The starting design is a nanobody (VHH) modelled against an iron-sulfur cluster assembly accessory protein from a Gammaproteobacteria bacterium. All the structures and outcomes here come from computation, and none has been measured.

Target: MSSSSQPITLTESAARQVAESAAQADIKDTALRFAVEKLDSGQFRYAMGFDDVNNESDLRYQSQGIDIVVAPDSIDLLDGTVMDYVELDNGEKQFVFLNPNDPNYSPASSS

Starting nanobody: DVQLVESGGGLVQPGGSLRLSCAASGRTGIFLTDGWFRQAPGKAREFVVAINLLGVTYDAVSLEGRFTISRDNAKNTVYLQINSLRPEDTAVYYCASSVRRRTLTSEDEEDYDYWGQGTLVTVSS

This is the structural model for those sequences.
């Protein structure tokens, strides 16, 4: 409901890592673009990167102080997604997409 | 002055694996995306896989996940792991880097600013 105008949100951990990466690369006035593609297999392919493209139809908002950009085609596929920055079992840290629309990520994927 | 140098190419058997390296020097600016492309004989150069400064990877769908990119920032080196090699994977493999902020469709070679000389991978038939 409240996330329909903000299809993807960041945890504080994810936002901190995004800001840190931008600062290390000396990137200013940064917007973070998200996209997702549903492949013919049904698998979701996520992409995320800093954005310098201006499209009037893009959805723009802030999450945790980070400017977010989502192309119209990705809004429905991303709806309800939380991006987190977590430590894996092997000790490496990475961004993860907690997306209820993605069958590979749902705890109840066996439905 | 940025230079990218690929290494690790060679002759491999079908079903085998190979790891390519791309060493960068002179990298003092902002690089937003590092990627791998390949060019088979008589074909256009095509996108293989990329990684951005946030560590997010994306690959060409037609390659069925057999190509994995990784990066070691301490060595300023990008790697391409190629598994389950097939004769159609025979190509010159190029690494490339972009200093531009781009949309998530940075599969176009025109979005990359720096290119290596390429390393040949030959998969015997």
């Amino acid at each position: 409901m409240s996330s329909s105008s903000q299809p993807i949100t960041l945890t504080e951990s994810a936002a901190r890592q995004v800001a840190e990466s931008a600062a290390q690369a000396d990137i200013k006035d940064t917007a973070l673009r998200f996209a997702v593609e549903k492949l013919d297999s049904g698998q979701f392919r996520y992409a995320m990167g800093f954005d310098d493209v201006n499209n009037e139809s893009d959805l723009r908002y802030q999450s945790q102080g980070i400017d977010i950009v989502v192309a119209p085609d990705s809004i429905d596929l991303l709806d309800g997604t939380v991006m987190d920055y977590v430590e894996l079992d092997n000790g490496e840290k990475q961004f993860v997409f907690l997306n209820p629309n993605d069958p590979n990520y749902s705890p109840a994927s066996s439905s | 002055d940025v230079q990218l140098v690929e290494s690790g190419g060679g002759l491999v058997q079908p079903g085998g694996s190979l790891r390519l390296s791309c060493a960068a020097s002179g990298r003092t600016g902002i690089f937003l995306t590092d990627g791998w492309f390949r060019q088979a004989p008589g074909k256009a150069r095509e996108f293989v896989v990329a990684i951005n400064l946030l560590g997010v990877t994306y690959d060409a769908v037609s390659l069925e996940g057999r190509f994995t990119i990784s990066r070691d920032n301490a060595k300023n080196t990008v790697y391409l792991q190629i598994n389950s090699l097939r004769p159609e994977d025979t190509a010159v493999y190029y690494c490339a880097s972009s200093v531009r902020r781009r949309t998530l469709t940075s599969e176009d070679e025109e979005d990359y600013d720096y290119w290596g000389q390429g390393t040949l991978v030959t998969v015997s038939s």

Numbering runs sequentially along each chain, without an antibody scheme. The nanobody's CDR2 loop lays L53, L54 and V56 over a hydrophobic patch formed by target M48, F50 and F95, while N52 hydrogen-bonds to the M48 backbone. In CDR3, L104 rests on the target's strands and E107 makes a salt bridge with target R45. CDR1's I30 meets target D26 and I27.

## Mutant 1

L54->I alters the leucine on target M48, F50 and F95. R101->M replaces an arginine hydrogen-bonded to the backbone of target K28 and D52. Is this a gain or a loss for binding?

Result: Seemingly a loss, by prediction. The model finds no reliable pose, so contacts cannot explain it.

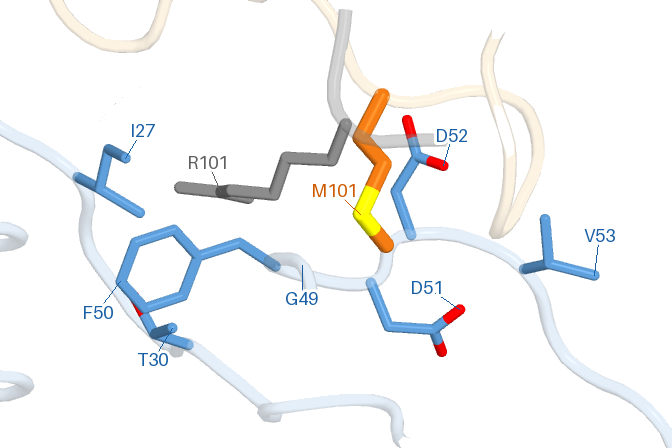
R101->M laid onto the starting pose near target I27 and D52, with the old side chain gray, the new one orange and target residues blue. Only one of the repeated predictions is pictured each time, with dashes for its possible hydrogen bonds; the text goes by what most predictions agree on, which may be fewer bonds.

## Mutant 2

L54->I now comes with R102->E, at an arginine grazing target F50 and D52. Would they help or hurt?

Result: Hurt, and badly in the prediction. The pose is again uncertain. Glutamate near target D51 and D52 could be repelled, though L54->I may contribute.

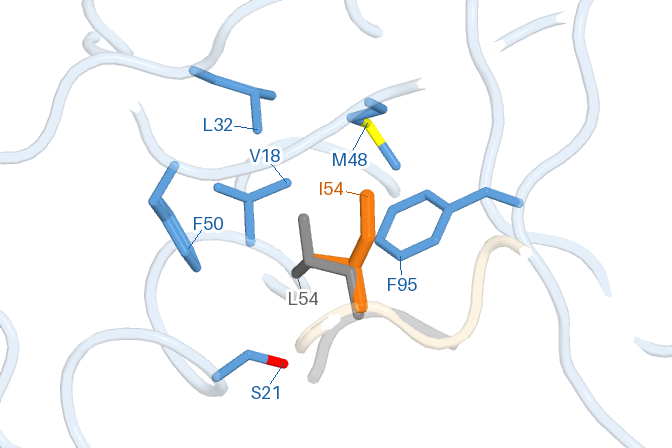
L54->I laid onto the starting pose near target M48, F50 and F95.

## Mutant 3

V56->F enlarges a valine touching target M48. L104->I reshapes a leucine against target R33, A35, A47 and M48. Does binding go down?

Result: No, predicted binding rises sharply, and both mutations carry forward. F56 spreads across target Y46, A47, M48 and F97, plausibly covering hydrophobic surface that valine could not reach. I104 makes a backbone hydrogen bond with target F50, and the binder's R102 gains a salt bridge to target D51. Neither mutation is tested alone.

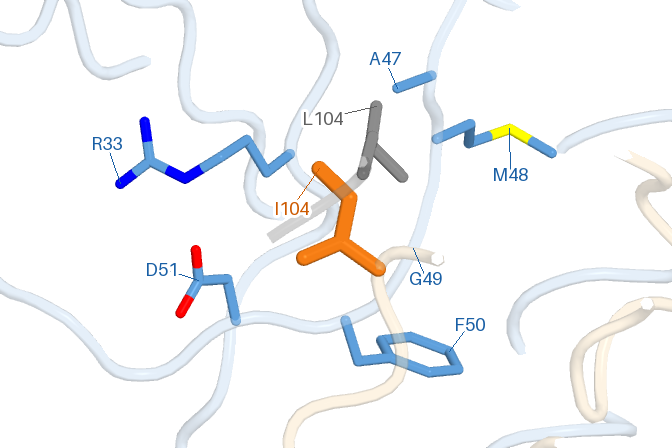
L104->I near target R33, A47 and F50, with the old binder laid onto the new pose.

## Mutant 4

L54->T and F56->E put polar groups on the target's hydrophobic patch. Y58->W replaces a tyrosine hydrogen-bonded to target R45. Would skipping this mutant mean missing a better binder?

Result: No, predicted binding falls steeply. No dependable pose emerges, perhaps because polar side chains shed water at a cost that this patch cannot repay.

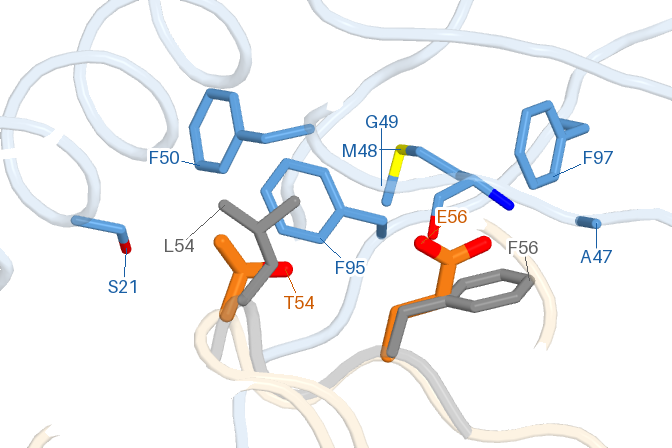
L54->T and F56->E laid onto the earlier pose near target M48, F50 and F97.

## Mutant 5

L53->V shortens a leucine against target S21, I27 and F50. I104->G strips a side chain from target R33 and A47 through G49, and T105->K changes a threonine skimming target M48. Does binding improve or worsen?

Result: Neither; it looks neutral in the model, and the best design so far stays. V53 still meets target F50, but G104 and K105 make only faint contact, and the binder's R102 loses its salt bridge. The contacts do not explain why this costs so little.

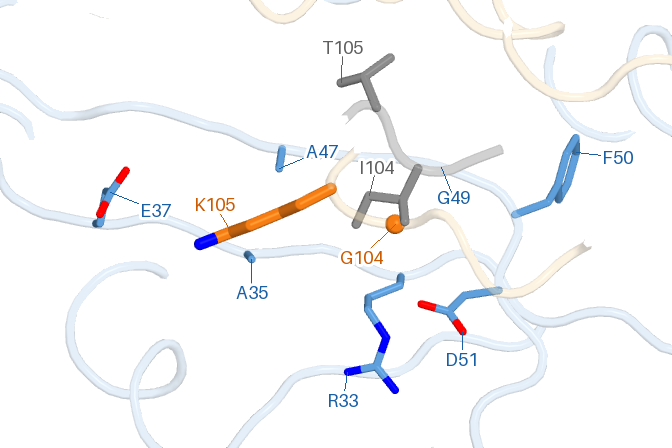
I104->G and T105->K near target R33, E37 and A47.

## Mutant 6

F56->Y adds a hydroxyl to the ring lying across target Y46 through M48 and F97. D59->N neutralizes an aspartate brushing target R45. Is binding tighter or looser than in the best design so far?

Result: Looser, as modelled. Y56 hydrogen-bonds to the target's Y46 backbone but loses A47, and the binder's R102 salt bridge disappears. The new bond may not cover those losses.

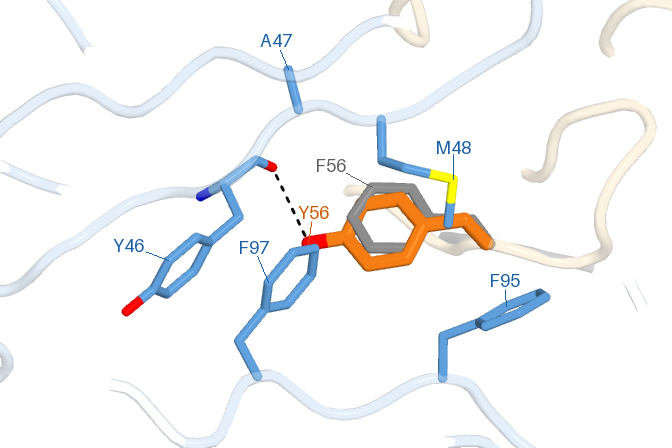
F56->Y near target Y46, M48 and F97.

## Mutant 7

L54->I changes the leucine against target V18, M48, F50 and F95. Y58->I removes the ring that rests on target R45 through A47 and hydrogen-bonds to R45. Gain or loss?

Result: A predicted loss. I54 no longer reaches target M48, and I58 only skims R45 and Y46. Isoleucine branches nearer the backbone than leucine, which may fit position 54 poorly.

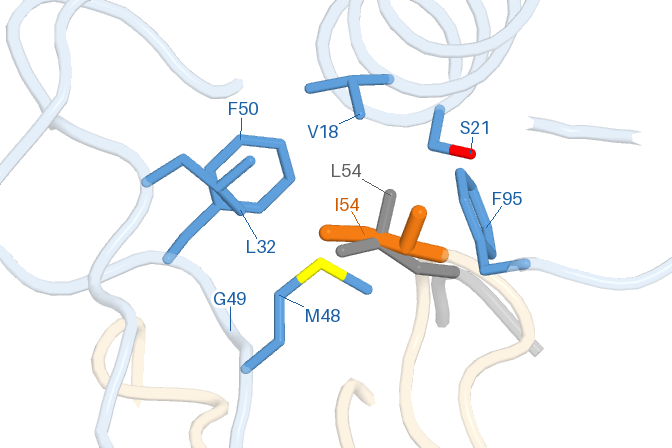
L54->I near target V18, M48 and F50.

## Mutant 8

F56->P replaces the ring spanning target Y46 to F97, and E107->R reverses the charge paired with target R45. Will that help or hurt?

Result: The model says it hurts greatly. P56 touches only target M48, while R107 brings positive charge close to R45. Lost packing and repulsion probably add up.

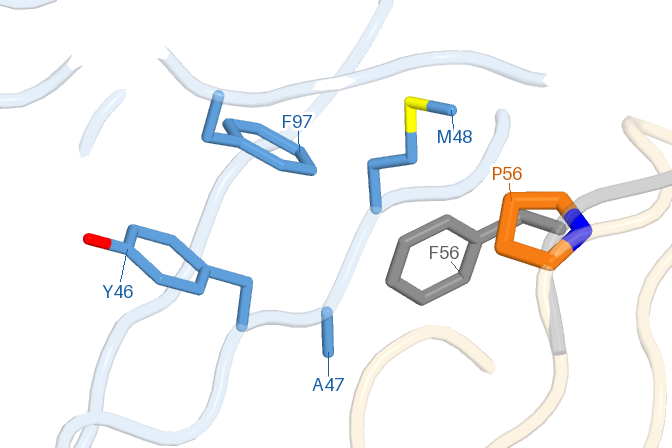
F56->P near target Y46, M48 and F97.

## Mutant 9

F56->L trades the same ring for leucine. R101->K changes an arginine bonded to the backbone of target A25 and D26, and R102->V removes the salt-bridge partner of target D51. Does binding drop?

Result: Yes, a long way in the prediction. L56 loses target Y46 and F97. K101 pairs with target D52 and V102 makes a backbone bond to F50, but these apparently cannot replace the ring and the D51 bridge.

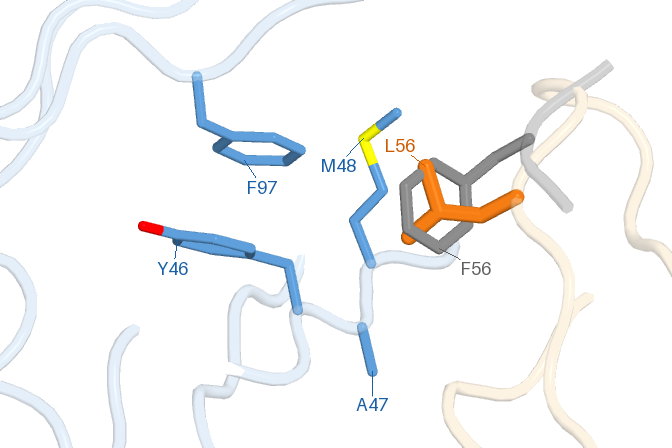
F56->L near target Y46, A47, M48 and F97.

## Mutant 10

R101->K, at the arginine beside target A25 through I27, now comes with D108->R, at a position without steady target contact. Would passing over this pair cost us a better binder?

Result: Yes, it is predicted to bind better, and both mutations carry forward. K101 keeps the backbone bond to target D26 and the contact with I27, while R108 finds no lasting partner. The contacts do not explain the gain, though added positive charge might suit the nearby acidic residues.

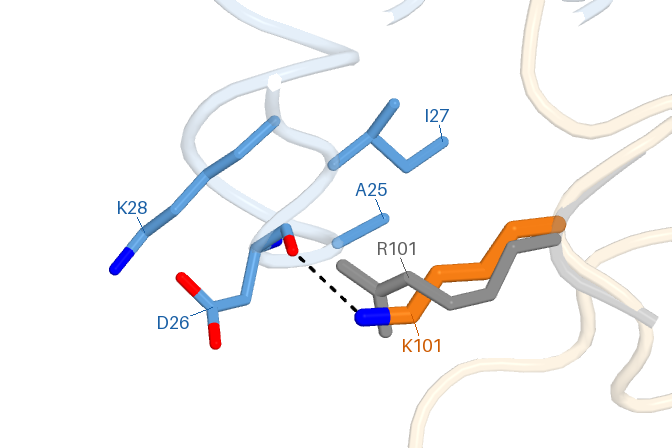
R101->K near target A25, D26 and I27.

## Mutant 11

I30->N and L53->D replace hydrophobic residues resting on target A25 and F50, respectively. Does this improve or worsen binding?

Result: It worsens predicted binding considerably. N30 loses steady contact, D53 only grazes the target, and the binder's K101 and R102 lose their bonds to target D26 and D51. A carboxylate is probably a poor neighbor for the F50 ring.

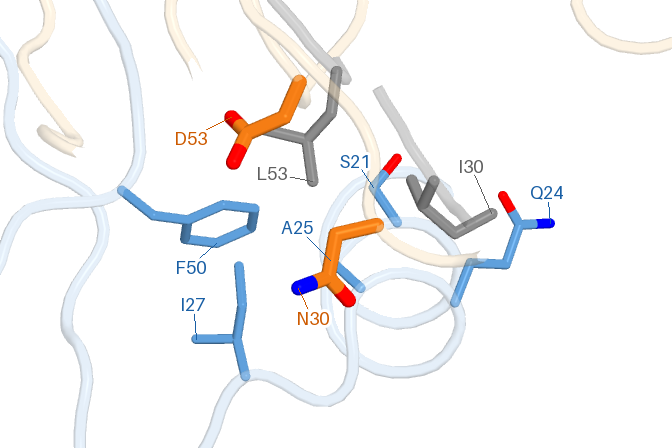
L53->D and I30->N near target A25, I27 and F50.

## Mutant 12

F56->Y revisits the ring over target Y46 through M48 and F97. R102->K changes the arginine that pairs with target D51 and leans on target V53. Tighter or looser?

Result: Looser, by prediction. Y56 loses target A47, and K102 makes no salt bridge. Charge alone may be insufficient without arginine's reach and broad tip.

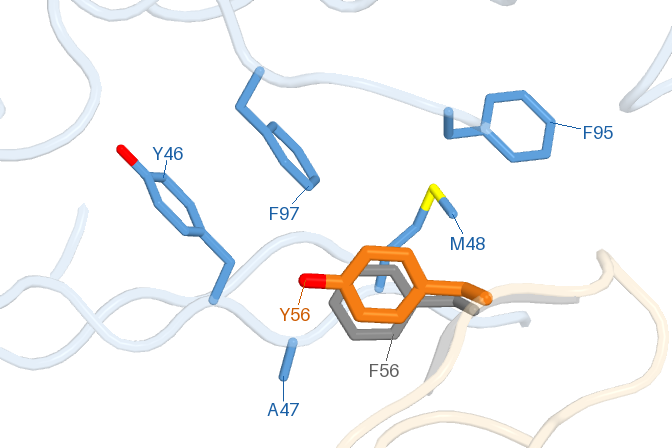
F56->Y near target Y46, A47 and F97.

## Mutant 13

F56->Y, at the same ring, now accompanies D59->E, which lengthens a residue whose backbone bonds to target R45. Is this a gain or a loss?

Result: A computed loss. E59 keeps its bond, while Y56 bonds to the target's Y46 backbone and again gives up A47. Every tyrosine mutant has lost that contact and fared worse, suggesting the hydroxyl shifts the ring unfavorably.

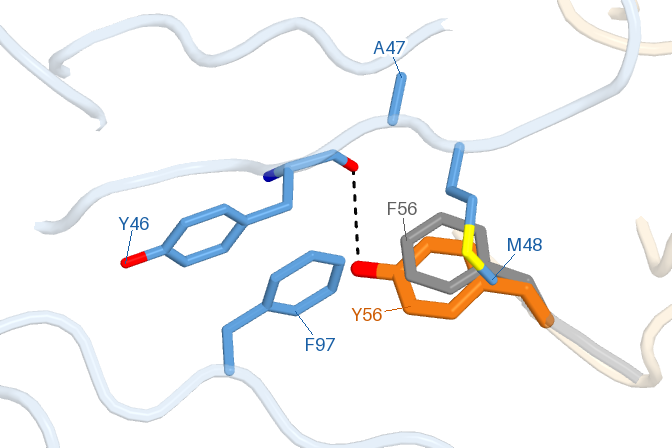
F56->Y near target Y46, A47 and M48.

## Mutant 14

L54->K puts a charge against target V18, M48, F50 and F95, and F56->G removes the ring touching target F97. Help or hurt?

Result: Hurt, severely, in the model. No trustworthy pose is found, plausibly because both hydrophobic anchors go at once.

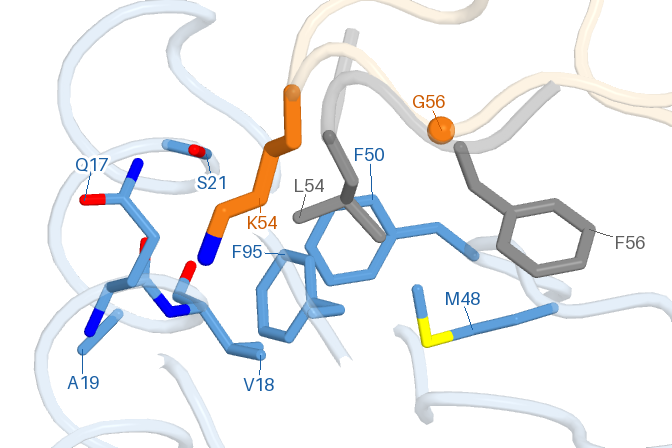
L54->K and F56->G laid onto the earlier pose near target V18, M48 and F50.

## Mutant 15

K101->I replaces the lysine bonded to the target's D26 backbone. T103->V removes the hydroxyl of a threonine that bonds to the target's F50 backbone through both its side chain and main chain. Does binding go down?

Result: Yes, predicted binding declines. I101 touches target I27, T30, D51 and D52, but the hydrogen bonds at both positions vanish, as does the binder's R102 salt bridge. Extra packing seems a poor substitute here.

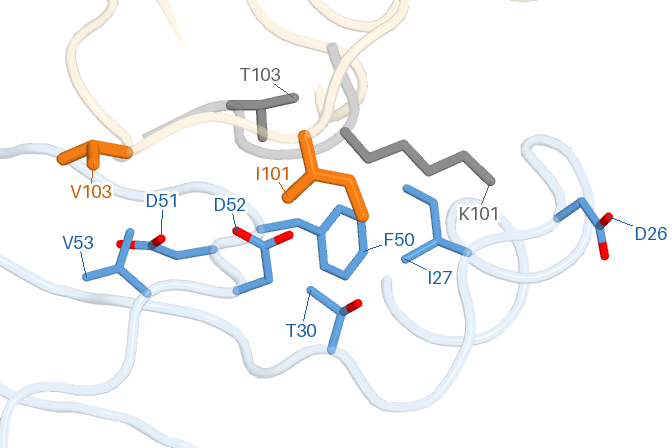
K101->I and T103->V near target D26, F50 and D51.

## Mutant 16

F56->L replaces the ring over target Y46 and F97, while I104->L restores the starting residue where isoleucine meets target R33, A47 through G49 and D51. Would leaving this out mean missing a better binder?

Result: No, binding is expected to weaken. Both leucines touch only target A47 and M48, so reduced coverage is the likely cause.

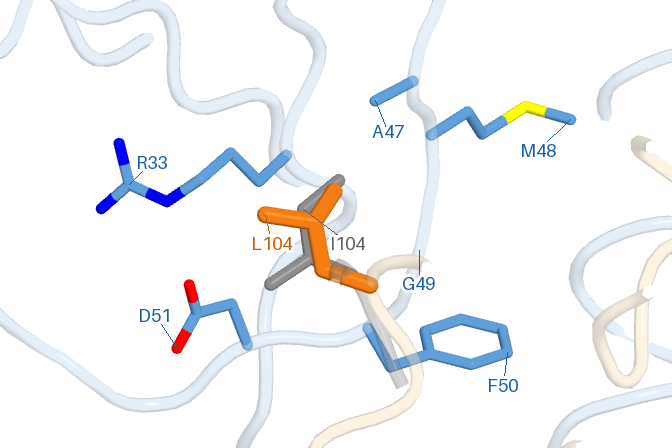
I104->L near target R33, A47 and M48.

## Mutant 17

I30->L reshapes the residue against target A25, and I104->G removes the side chain lying between target R33 and D51. Does binding improve or worsen?

Result: It worsens greatly in the prediction. L30 keeps its contact, but G104 has no steady partner, and the binder's K101 lets go of target D26 and I27. CDR3 may be loosening, although glycine was tolerated alongside different mutations in mutant 5.

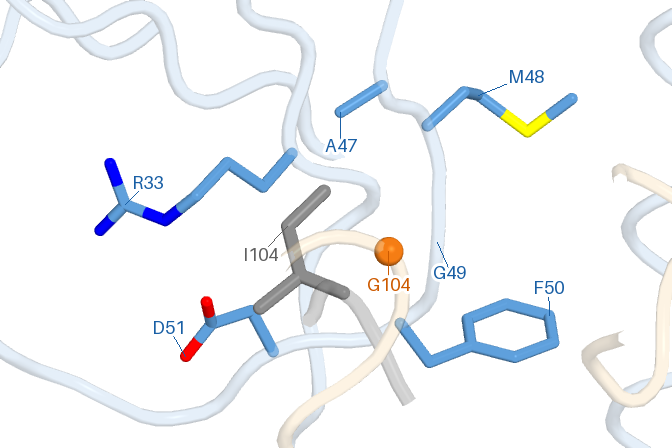
I104->G near target R33, M48 and D51.

## Mutant 18

Binder L32->Y enlarges a leucine grazing target A25, and R102->G deletes the side chain paired with target D51. Is the grip tighter or looser?

Result: Looser, as computed. Y32 reaches target I27, but the salt bridge is gone, along with the binder's K101 bond to target D26 and T103's main-chain bond to F50. R102 may help hold its neighbors in place.

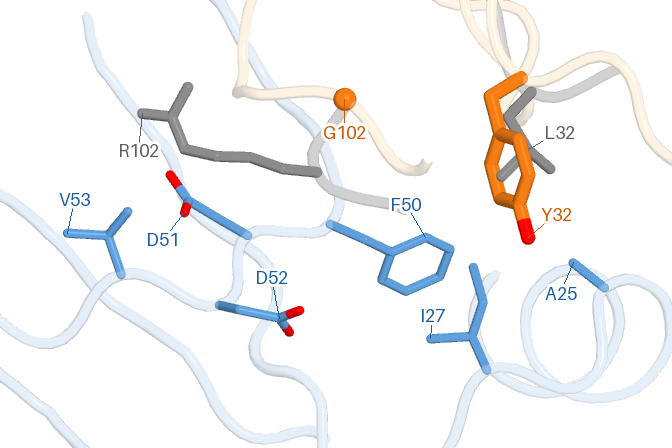
R102->G and L32->Y near target I27, F50 and D51.

## Mutant 19

L53->V trims the leucine on target F50. Y58->R replaces a tyrosine that now only brushes target R45, and E110->D shortens a residue without steady target contact. Gain or loss?

Result: A predicted gain, and all three carry forward. The binder's V53 stays on target F50, and its L54 adds contact with G49. R58 forms a salt bridge with target E37 and lies against R45 despite their like charges. That bridge is a plausible source of the gain, though no mutant isolates it.

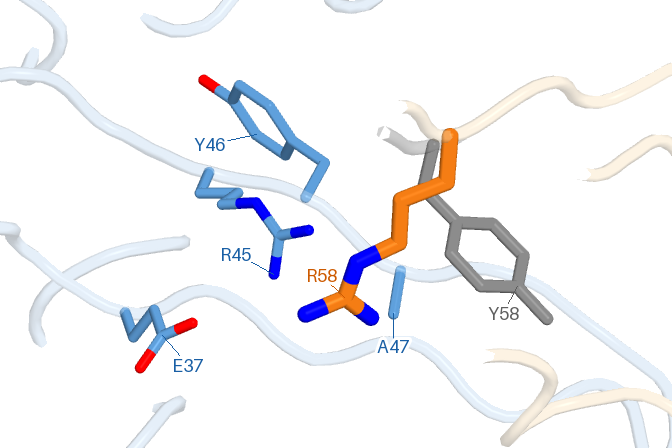
Y58->R near target E37 and R45.

## What this target wants

Mutant 19 is the best design overall, with a confidently modelled interface and far better predicted binding than the start. It carries L53->V, V56->F, Y58->R, R101->K, L104->I, D108->R and E110->D.

Final nanobody: DVQLVESGGGLVQPGGSLRLSCAASGRTGIFLTDGWFRQAPGKAREFVVAINVLGFTRDAVSLEGRFTISRDNAKNTVYLQINSLRPEDTAVYYCASSVRKRTITSEREDDYDYWGQGTLVTVSS

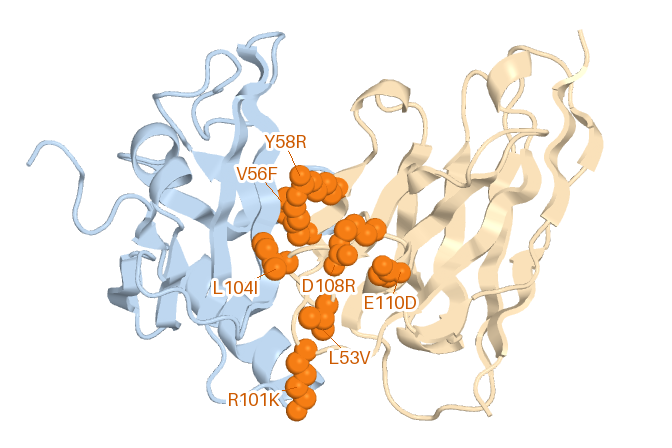
The final complex, with the target pale blue, the binder pale orange and side chains that differ from the start as orange spheres.

The predictions favor a hydrophobic CDR2 over target M48, F50, F95 and F97: leucine at binder position 54, phenylalanine at 56, and valine or leucine at 53. Along the target's strand, they favor the binder's T103 and I104, both hydrogen-bonded to the F50 backbone.

Around that core, they favor matched polar partners: binder R102 with target D51, E107 with R45, R58 with E37, and K101 with the D26 backbone.

They disfavor charged or polar residues on the hydrophobic patch, isoleucine at binder position 54, tyrosine or smaller side chains at 56, replacing R102, and positive charge at 107. Because every mutant combines mutations, these preferences are inferences, firmest where a pattern repeats.